# Binder design against the strand-and-loop face of ribosomal protein bS6

The surface covered by this minibinder is a sheet of strands on the bacterial small ribosomal subunit protein bS6, together with neighbouring loops and one side of a helix. It mixes methionines and aromatic side chains with lysines, arginines and glutamates. The starting binder, a 91-residue helical protein, met it mainly through its second and third helices and the loop leading into the fourth.

Target sequence: MKMRKYEMMVIFRPELSDEELDAQENLLKESVESKGGKWIETVKWGKRKFAYPIMKLTEGYYYIYYFYLPGSEVLNLKNEIKLNDKILRFMIVRKEEKRSVQ

Starting binder sequence: EEEREKLREAIEKKMEKIEELRENGTEDGLAALLEFFDFLYEHADPPVRFFFDRLIDKMFDEVRDSNVPFSFSELAEIFIKIVRILLEALE

Folding the sequences together gives this model.
Amino acid sequence: MKMRKYEMMVIFRPELSDEELDAQENLLKESVESKGGKWIETVKWGKRKFAYPIMKLTEGYYYIYYFYLPGSEVLNLKNEIKLNDKILRFMIVRKEEKRSVQ
Amino acid sequence: EEEREKLREAIEKKMEKIEELRENGTEDGLAALLEFFDFLYEHADPPVRFFFDRLIDKMFDEVRDSNVPFSFSELAEIFIKIVRILLEALE
């Protein structure tokens, strides 16, 4: 199965504790790996304000995640994330790789 | 007025970066978008920020609702269109 590299931005609810944010990361990592993917990296951007309310909230925690995932599993991952009430917004984009792989 | 023109010029410069990332695709593209968001939050007046954020919400929805994952190049095309609309509003 061909794996591609993805960037995923997730915005979490502002009231989550550090422990809850870690648990959310672990849930996402487990989901990716159970689908045959491989977690690479987490980048924390911290709590940031919105210019206008999202779900009546004015801020949220921003994370960028990097992982490999089979392309056929991306929709399944999206559908799981859509049901997570701790996540305000997310997007998953496929990362282009400059490195030549034959 | 003059502040708006300075903002417009700075946006055009930042757009050049996004265009490079669209074509090269090797750098952390979402980080570049977040930095652009920070720039607007700090430098644009509230009506400009609200307009931009509404357009960005539509972008999030399109990427979320697509059955096929977007590449960064495809996301950048949408973002560039949004910024062009913003630039026209600053005119």

All structures and binding effects described here were computed, and none was measured. Each trial edited the binder in the best design so far and was compared with that design.

## Trial 1: p.Phe50Asn + p.Ser71Lys

Carrying p.Phe50Asn + p.Ser71Lys, the binder was predicted to attach about as firmly as before. In helix 3, Asn50 gave up the phenylalanine's contact with target Tyr52. In the loop, Lys71 still touched target Glu96 and also reached the like-charged target Arg94. Either these changes mattered little or they offset each other. Neither edit was kept.

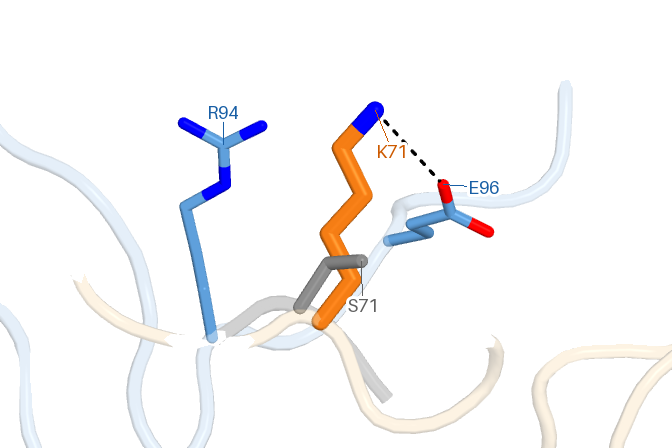
The p.Ser71Lys edit near target Arg94 and Glu96, with the old side chain gray, the new one orange and target residues blue. The close-ups each come from a single predicted structure, whose polar contacts are dashed; the discussion ignores those that don't recur across predictions.

## Trial 2: p.Phe37Lys + p.Phe70Leu

Under p.Phe37Lys + p.Phe70Leu, predicted affinity went up. Phe37 in helix 2 had made no lasting contact, whereas lysine hydrogen-bonded to the backbone of target Lys49. Leu70 preserved the loop's backbone pairing with target Arg94 and added a nonpolar contact with target Val93. Elsewhere, binder Tyr41 gained a hydrogen bond to the backbone of target Ala51, while binder Arg64 left target Lys82 and Phe90. Either edit could have helped, and both were carried forward.

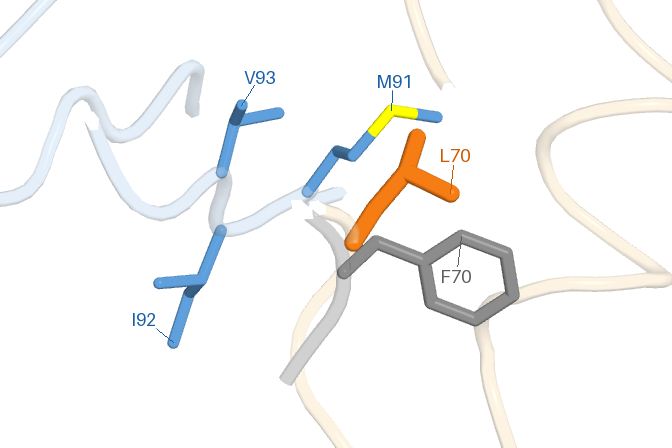
The p.Phe70Leu edit beside target Met91, Ile92 and Val93.

## Trial 3: p.Phe50Met

Variant p.Phe50Met was modelled as roughly equivalent to the best design so far. Phenylalanine had lain against target Ala51 and Tyr52, while methionine reached only Ala51. As in trial 1, an aromatic ring here appeared dispensable. The edit was not retained.

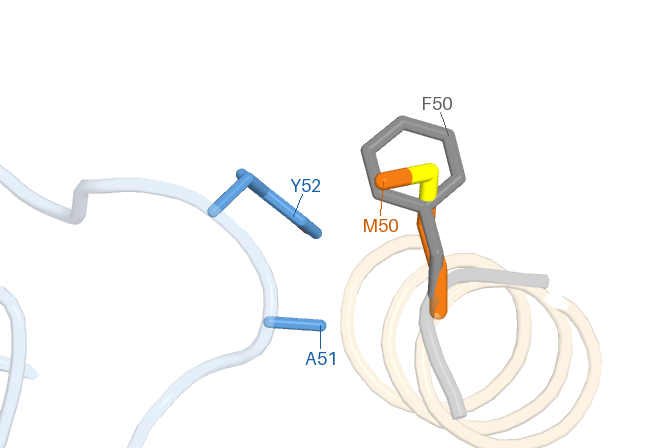
The p.Phe50Met edit next to target Ala51 and Tyr52.

## Trial 4: p.Leu30Val

Taken alone, p.Leu30Val was expected to bind far less tightly, and no reliable bound arrangement emerged. Leu30 in helix 2 had nestled among target Glu7, Met8, Met9, Met91 and Val93, with its backbone hydrogen-bonded to Glu7. Valine is shorter and less suited to a helix, so it probably could not fill this largely nonpolar site. Leucine stayed.

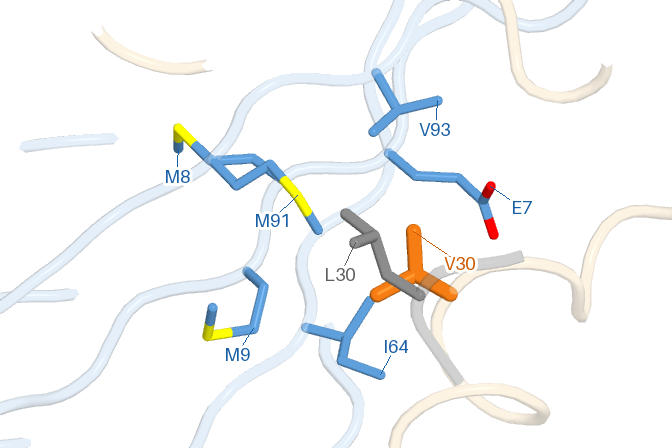
The p.Leu30Val edit among target Glu7, Met8, Met9, Ile64, Met91 and Val93.

## Trial 5: p.Lys37Asn

For p.Lys37Asn, the predicted change in binding was a decrease. Asparagine lost the hydrogen bond to the backbone of target Lys49, presumably for lack of reach, and binder Asp28 separated from target Tyr66. This supported a real contribution from the lysine introduced in trial 2, which remained.

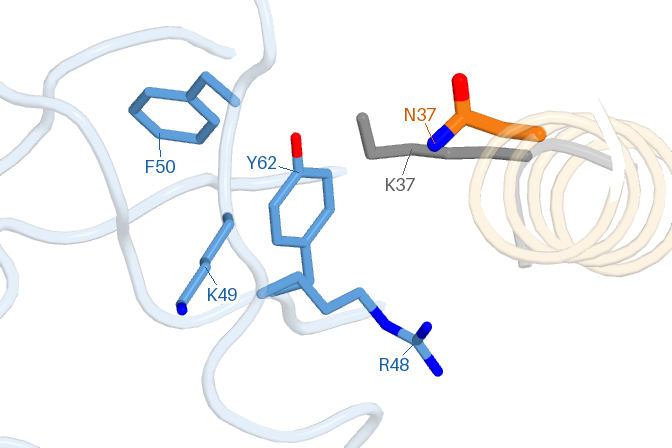
The p.Lys37Asn edit near target Arg48, Lys49, Phe50 and Tyr62.

## Trial 6: p.Phe50Val + p.Val63Ala

With p.Phe50Val + p.Val63Ala, the binder was predicted to attach more firmly. Val50 touched target Ala51 but no longer Tyr52. Ala63, later in helix 3, kept both the backbone hydrogen bond to target Lys78 and the contact with target Met91. Binder Asp53 gained a backbone hydrogen bond to target Tyr52. Smaller side chains may have let the helix settle better, although the contacts did not show which edit mattered. Both were adopted.

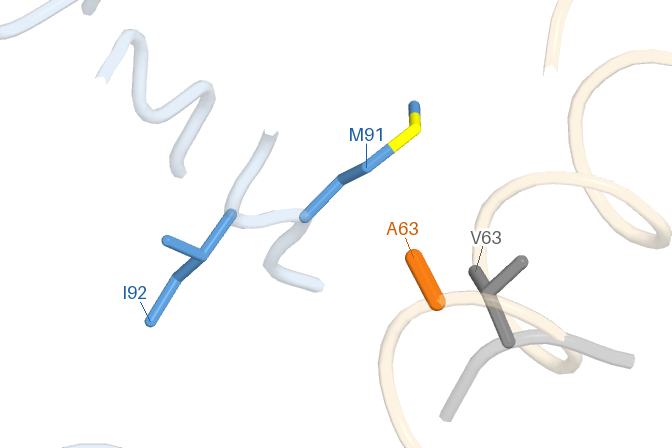
The p.Val63Ala edit beside target Met91 and Ile92.

## Trial 7: p.Glu23Leu + p.Leu75Gly

Under p.Glu23Leu + p.Leu75Gly, computed affinity went down. Position 23 in helix 1 made no sustained target contact with either side chain. Binder Leu75 had brushed target Met91 and Val93, and glycine removed that contact. Glycine may also have loosened helix 4, but the effects of the two edits could not be separated. Both were dropped.

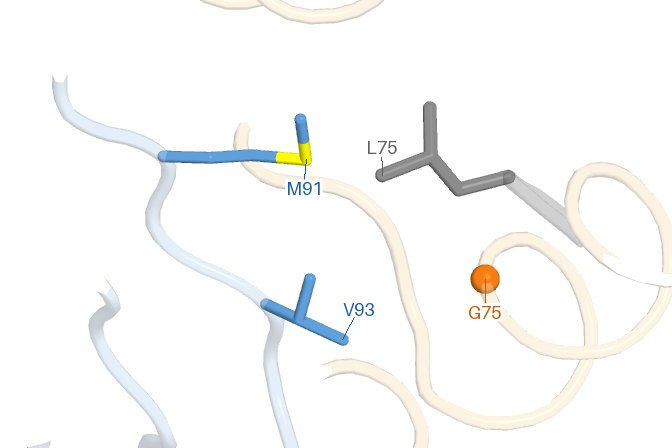
The p.Leu75Gly edit opposite target Met91 and Val93.

## Trial 8: p.Asp38Gln

Variant p.Asp38Gln came out as a weaker predicted binder. Asp38 in helix 2 had formed a salt bridge with target Arg48, whereas neutral glutamine only grazed target Arg48 and Lys49. The negative charge probably suited this basic patch, and aspartate was retained.

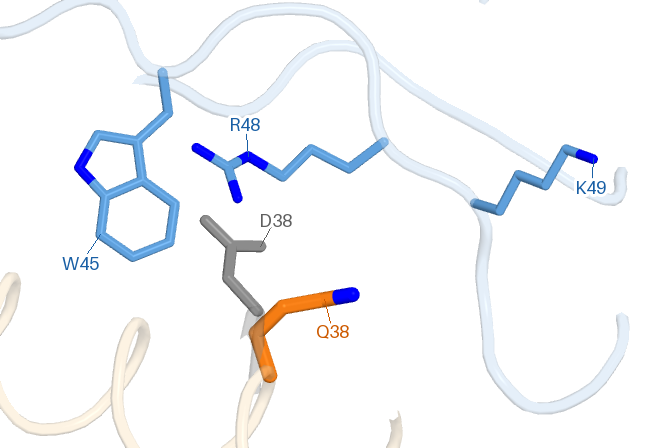
The p.Asp38Gln edit near target Trp45, Arg48 and Lys49.

## Trial 9: p.Asp61Asn + p.Pro69Ile

The p.Asp61Asn + p.Pro69Ile variant was expected to bind far more tightly than the best design so far. Position 61 in helix 3 only skimmed target Arg89, both before and after. In the loop, Pro69 had rested on target Tyr6 and Val74, while isoleucine sat against target Val74, Leu75 and Ile92. This nonpolar fit between the target's helix and sheet was the likelier explanation, though neither edit was tried alone. Both went forward, despite the loss of hydrogen bonds from binder Asp53 and Asp57 to target Tyr52.

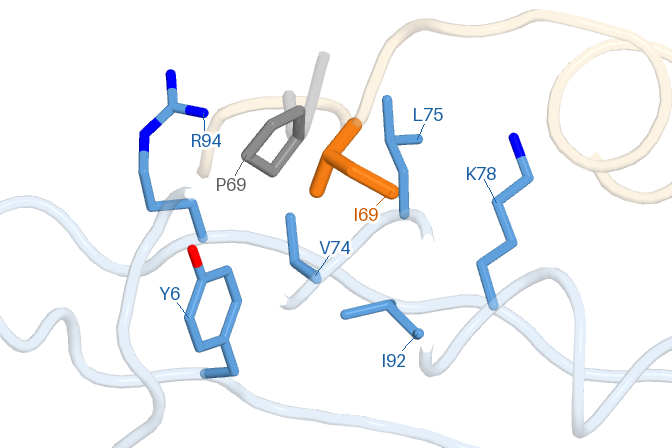
The p.Pro69Ile edit among target Tyr6, Val74, Leu75, Lys78, Ile92 and Arg94.

## Trial 10: p.Leu34Phe + p.Leu70Asp

For p.Leu34Phe + p.Leu70Asp, the prediction was a large decrease in binding, with the binder's placement left uncertain. Leu34 in helix 2 had fitted against target Met9, Trp45 and Tyr62, where a rigid ring may have been too bulky. Leu70 had by then been touching target Met91, an unfavorable neighbour for a charged aspartate. Either edit could have been responsible, and both leucines stayed.

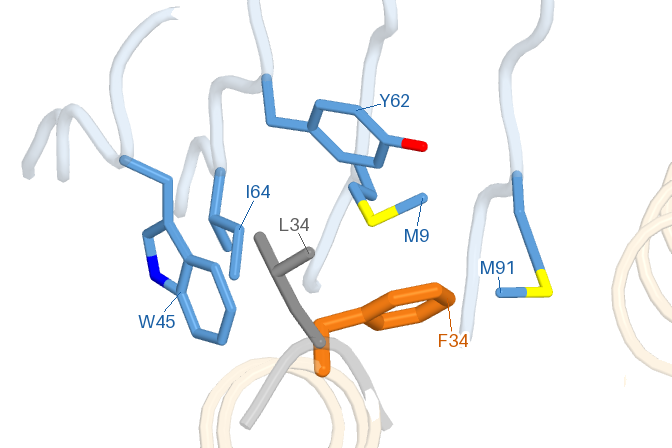
The p.Leu34Phe edit among target Met9, Trp45, Tyr62, Ile64 and Met91.

## Trial 11: p.Ala31Phe + p.Asp38Asn

Carrying p.Ala31Phe + p.Asp38Asn, the binder was modelled as attaching much less firmly. Phe31 in helix 2 kept the backbone hydrogen bond to target Glu7 and added contacts with target Trp45 and Ile64. Asn38 touched that tryptophan too, but lost the salt bridge to target Arg48. Binder Tyr41 also lost its hydrogen bond to target Ala51. The missing charge echoed trial 8, and the new ring may have added crowding. The pair was discarded.

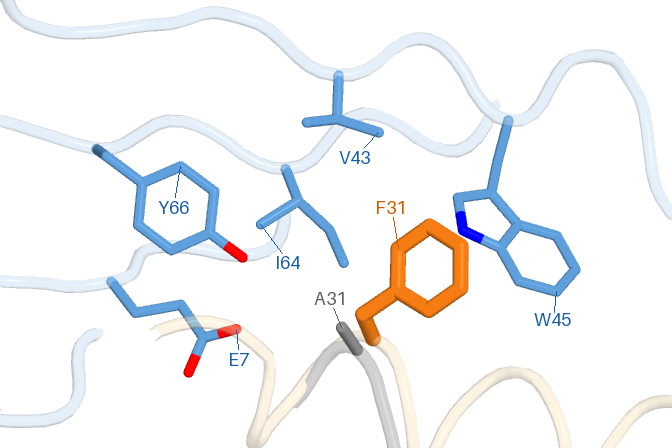
The p.Ala31Phe edit near target Glu7, Val43, Trp45, Ile64 and Tyr66.

## Trial 12: p.Leu70Val + p.Ser71Asp

Under p.Leu70Val + p.Ser71Asp, predicted affinity fell sharply. Val70 preserved the contact with target Met91 and the backbone pairing with target Arg94. Asp71 formed a salt bridge with that arginine, which serine had only grazed. The contacts did not explain the loss, but they showed that a new salt bridge does not guarantee a better design. Neither edit was kept.

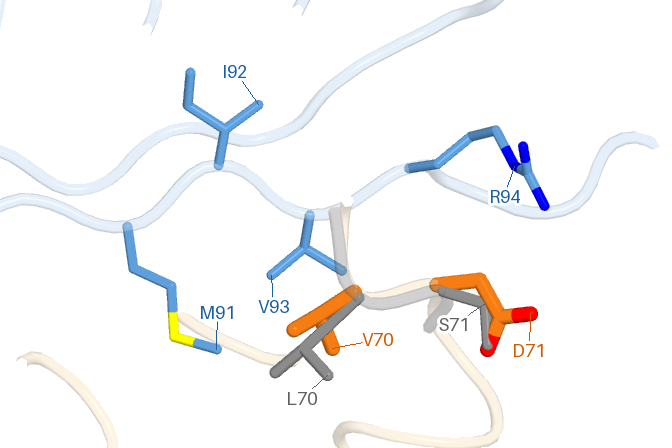
The p.Leu70Val + p.Ser71Asp edits alongside target Met91, Ile92, Val93 and Arg94.

## Trial 13: p.Tyr41Gln

Variant p.Tyr41Gln was computed to bind about as well as the best design so far. Tyr41 in helix 2 had leaned on target Lys49 and hydrogen-bonded to the backbone of target Ala51, and glutamine did neither. Binder Ser71 meanwhile gained a hydrogen bond to target Glu96. The tyrosine's contacts seemed to be minor or compensated, and the edit was not adopted.

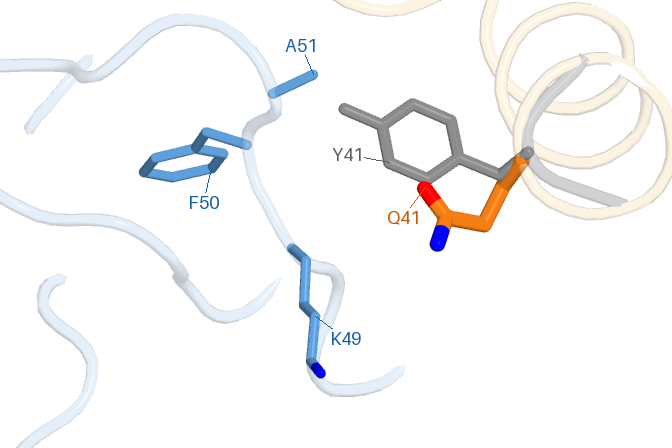
The p.Tyr41Gln edit beside target Lys49, Phe50 and Ala51.

## Trial 14: p.Asn61Ser + p.Asn67His

The p.Asn61Ser + p.Asn67His variant was expected to bind less tightly. Ser61 lost the faint contact with target Arg89. In the loop, Asn67 had brushed target Leu75 and Lys78, and histidine brushed only Leu75. Binder Ile69 and Ser73 gained backbone hydrogen bonds to target Arg94 and Glu96, respectively, so the contacts offered no clear explanation. Both asparagines remained.

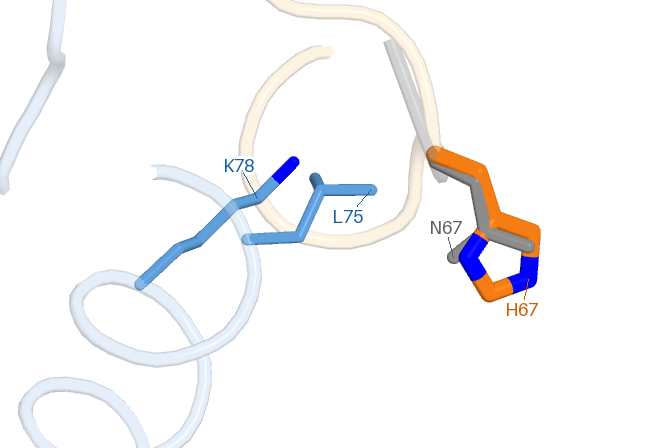
The p.Asn67His edit near target Leu75 and Lys78.

## Trial 15: p.Phe60Gln + p.Phe72Tyr

For p.Phe60Gln + p.Phe72Tyr, predicted binding dropped steeply, and the complex could not be modelled with confidence. Phe60 in helix 3 had covered target Met9, Arg89, Phe90 and Met91, a broad patch that polar glutamine would be unlikely to suit. Phe72 in helix 4 had engaged target Arg94 through backbone pairing. Losing the ring at position 60 was the more obvious suspect, but the added hydroxyl at 72 could not be cleared. Both edits were rejected.

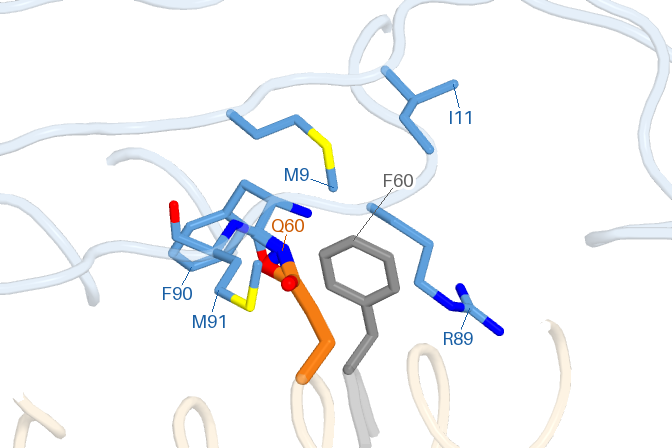
The p.Phe60Gln edit over target Met9, Ile11, Arg89, Phe90 and Met91.

## Trial 16: p.Asp57Gly + p.Arg64Lys

With p.Asp57Gly + p.Arg64Lys, both in helix 3, the binder was predicted to hold far less firmly. Asp57 had lain against target Tyr52 and formed a salt bridge with target Arg89, while glycine scarcely met either. Lys64 kept the arginine's contact with target Lys82 and added a backbone hydrogen bond to target Lys78. The lost charge pair and a more flexible helix were plausible causes, although neither edit was isolated. Neither was carried forward.

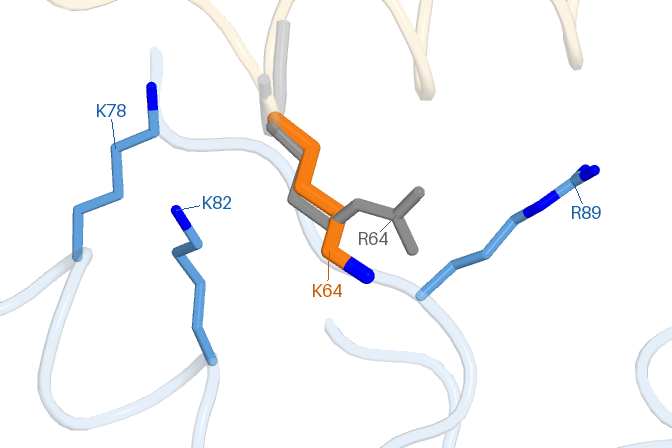
The p.Arg64Lys edit near target Lys78, Lys82 and Arg89.

## Trial 17: p.Arg64Gly + p.Leu70Phe

Under p.Arg64Gly + p.Leu70Phe, modelled affinity went down substantially. Gly64 replaced side-chain contact with target Lys82 by a backbone hydrogen bond to it. Phe70, the starting residue restored, still paired with the backbone of target Arg94 but lost leucine's contact with target Met91. Poorer packing at either site, or glycine weakening helix 3, may have outweighed the contacts gained elsewhere. The pair was set aside.

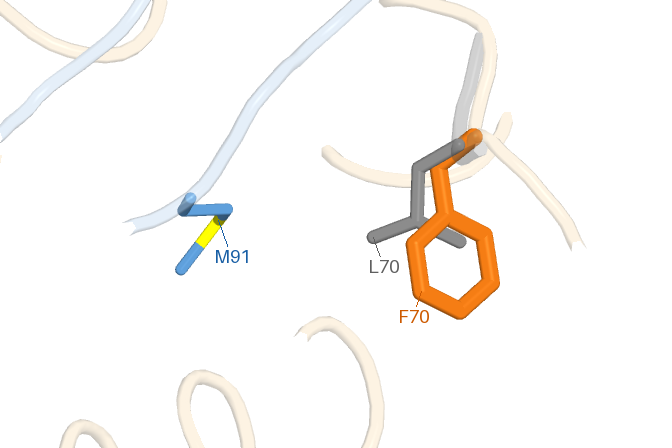
The p.Leu70Phe edit next to target Met91.

## Trial 18: p.Phe72Ala

Variant p.Phe72Ala emerged as an improved binder in the prediction. Alanine maintained the backbone pairing with target Arg94, and neighbouring binder Ser71 gained contact and a hydrogen bond with target Glu96. The ring had made no steady target contact of its own, so removing it may have let this segment lie more comfortably along the target. The edit was kept.

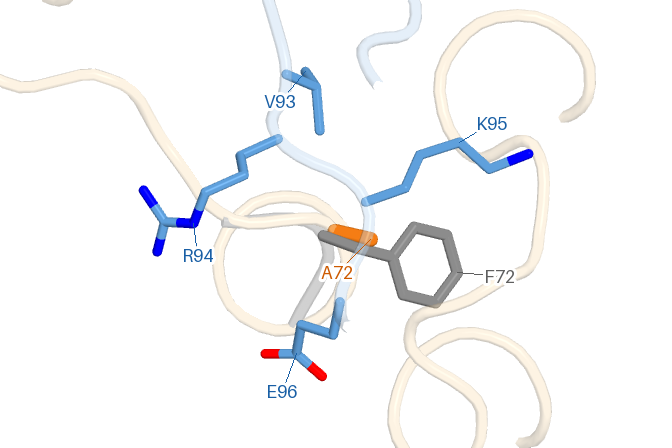
The p.Phe72Ala edit beside target Val93, Arg94, Lys95 and Glu96.

## Trial 19: p.Arg54Lys + p.Ser71Thr

The p.Arg54Lys + p.Ser71Thr variant was expected to bind about as tightly as the best design so far. Lys54 in helix 3 rested against target Tyr52, as arginine had. Thr71 lost the hydrogen bond to target Glu96 and only lightly met target Val93, Arg94 and Glu96. That bond therefore seemed an incomplete explanation for the gain in trial 18. Neither edit was adopted.

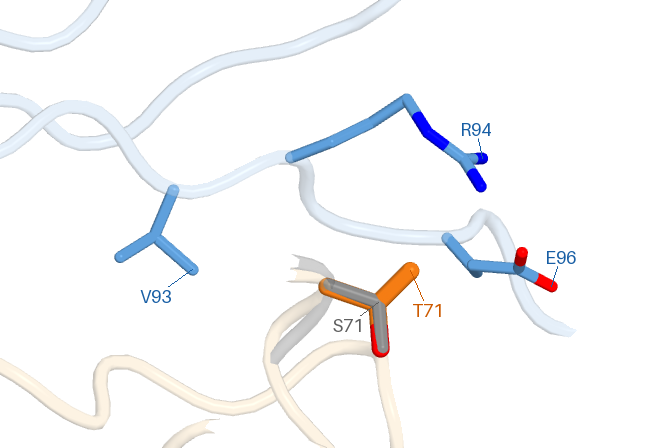
The p.Ser71Thr edit near target Val93, Arg94 and Glu96.

## The final design and what the target favors

The best design overall came from trial 18 and carried p.Phe37Lys + p.Phe50Val + p.Asp61Asn + p.Val63Ala + p.Pro69Ile + p.Phe70Leu + p.Phe72Ala. It was predicted to bind far better than the start, with a confidently modelled interface.

Final binder sequence: EEEREKLREAIEKKMEKIEELRENGTEDGLAALLEFKDFLYEHADPPVRVFFDRLIDKMFNEARDSNVILSASELAEIFIKIVRILLEALE

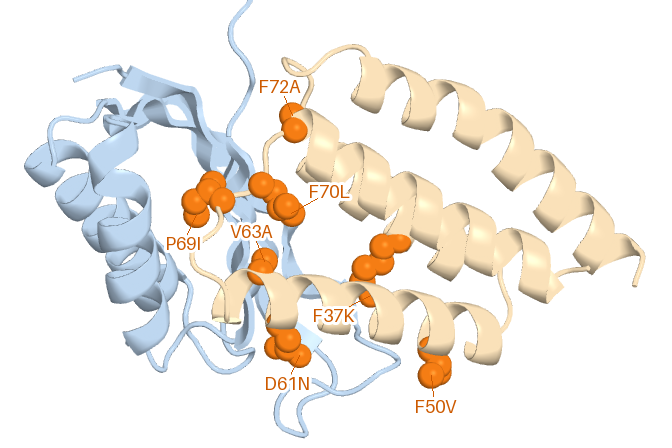
The whole final complex, with the target pale blue, the binder pale orange and side chains that differ from the start shown as orange spheres.

The predictions favored well-fitted nonpolar side chains over the target's sheet. Binder Leu30, against target Met9, Met91 and Val93, had the clearest support. Binder Leu34 and Phe60 on the same face, and Ile69 against target Val74, Leu75 and Ile92, were supported by paired edits only.

Around that centre, the predictions favored an acid at binder position 38 facing target Arg48, probably another at 57 facing target Arg89, and lysine at 37 reaching the backbone of target Lys49. Binder positions 70 and 72 paired with the backbone of target Arg94 and did best with leucine and alanine, respectively. Binder positions 41 and 50 appeared tolerant.

The predictions argued against shortening binder Leu30 or Lys37 and against neutralizing binder Asp38. Less certainly, they disfavored bulky rings at binder positions 31 and 34, a polar residue at 60, replacing Leu70, and glycine in the contacting helices.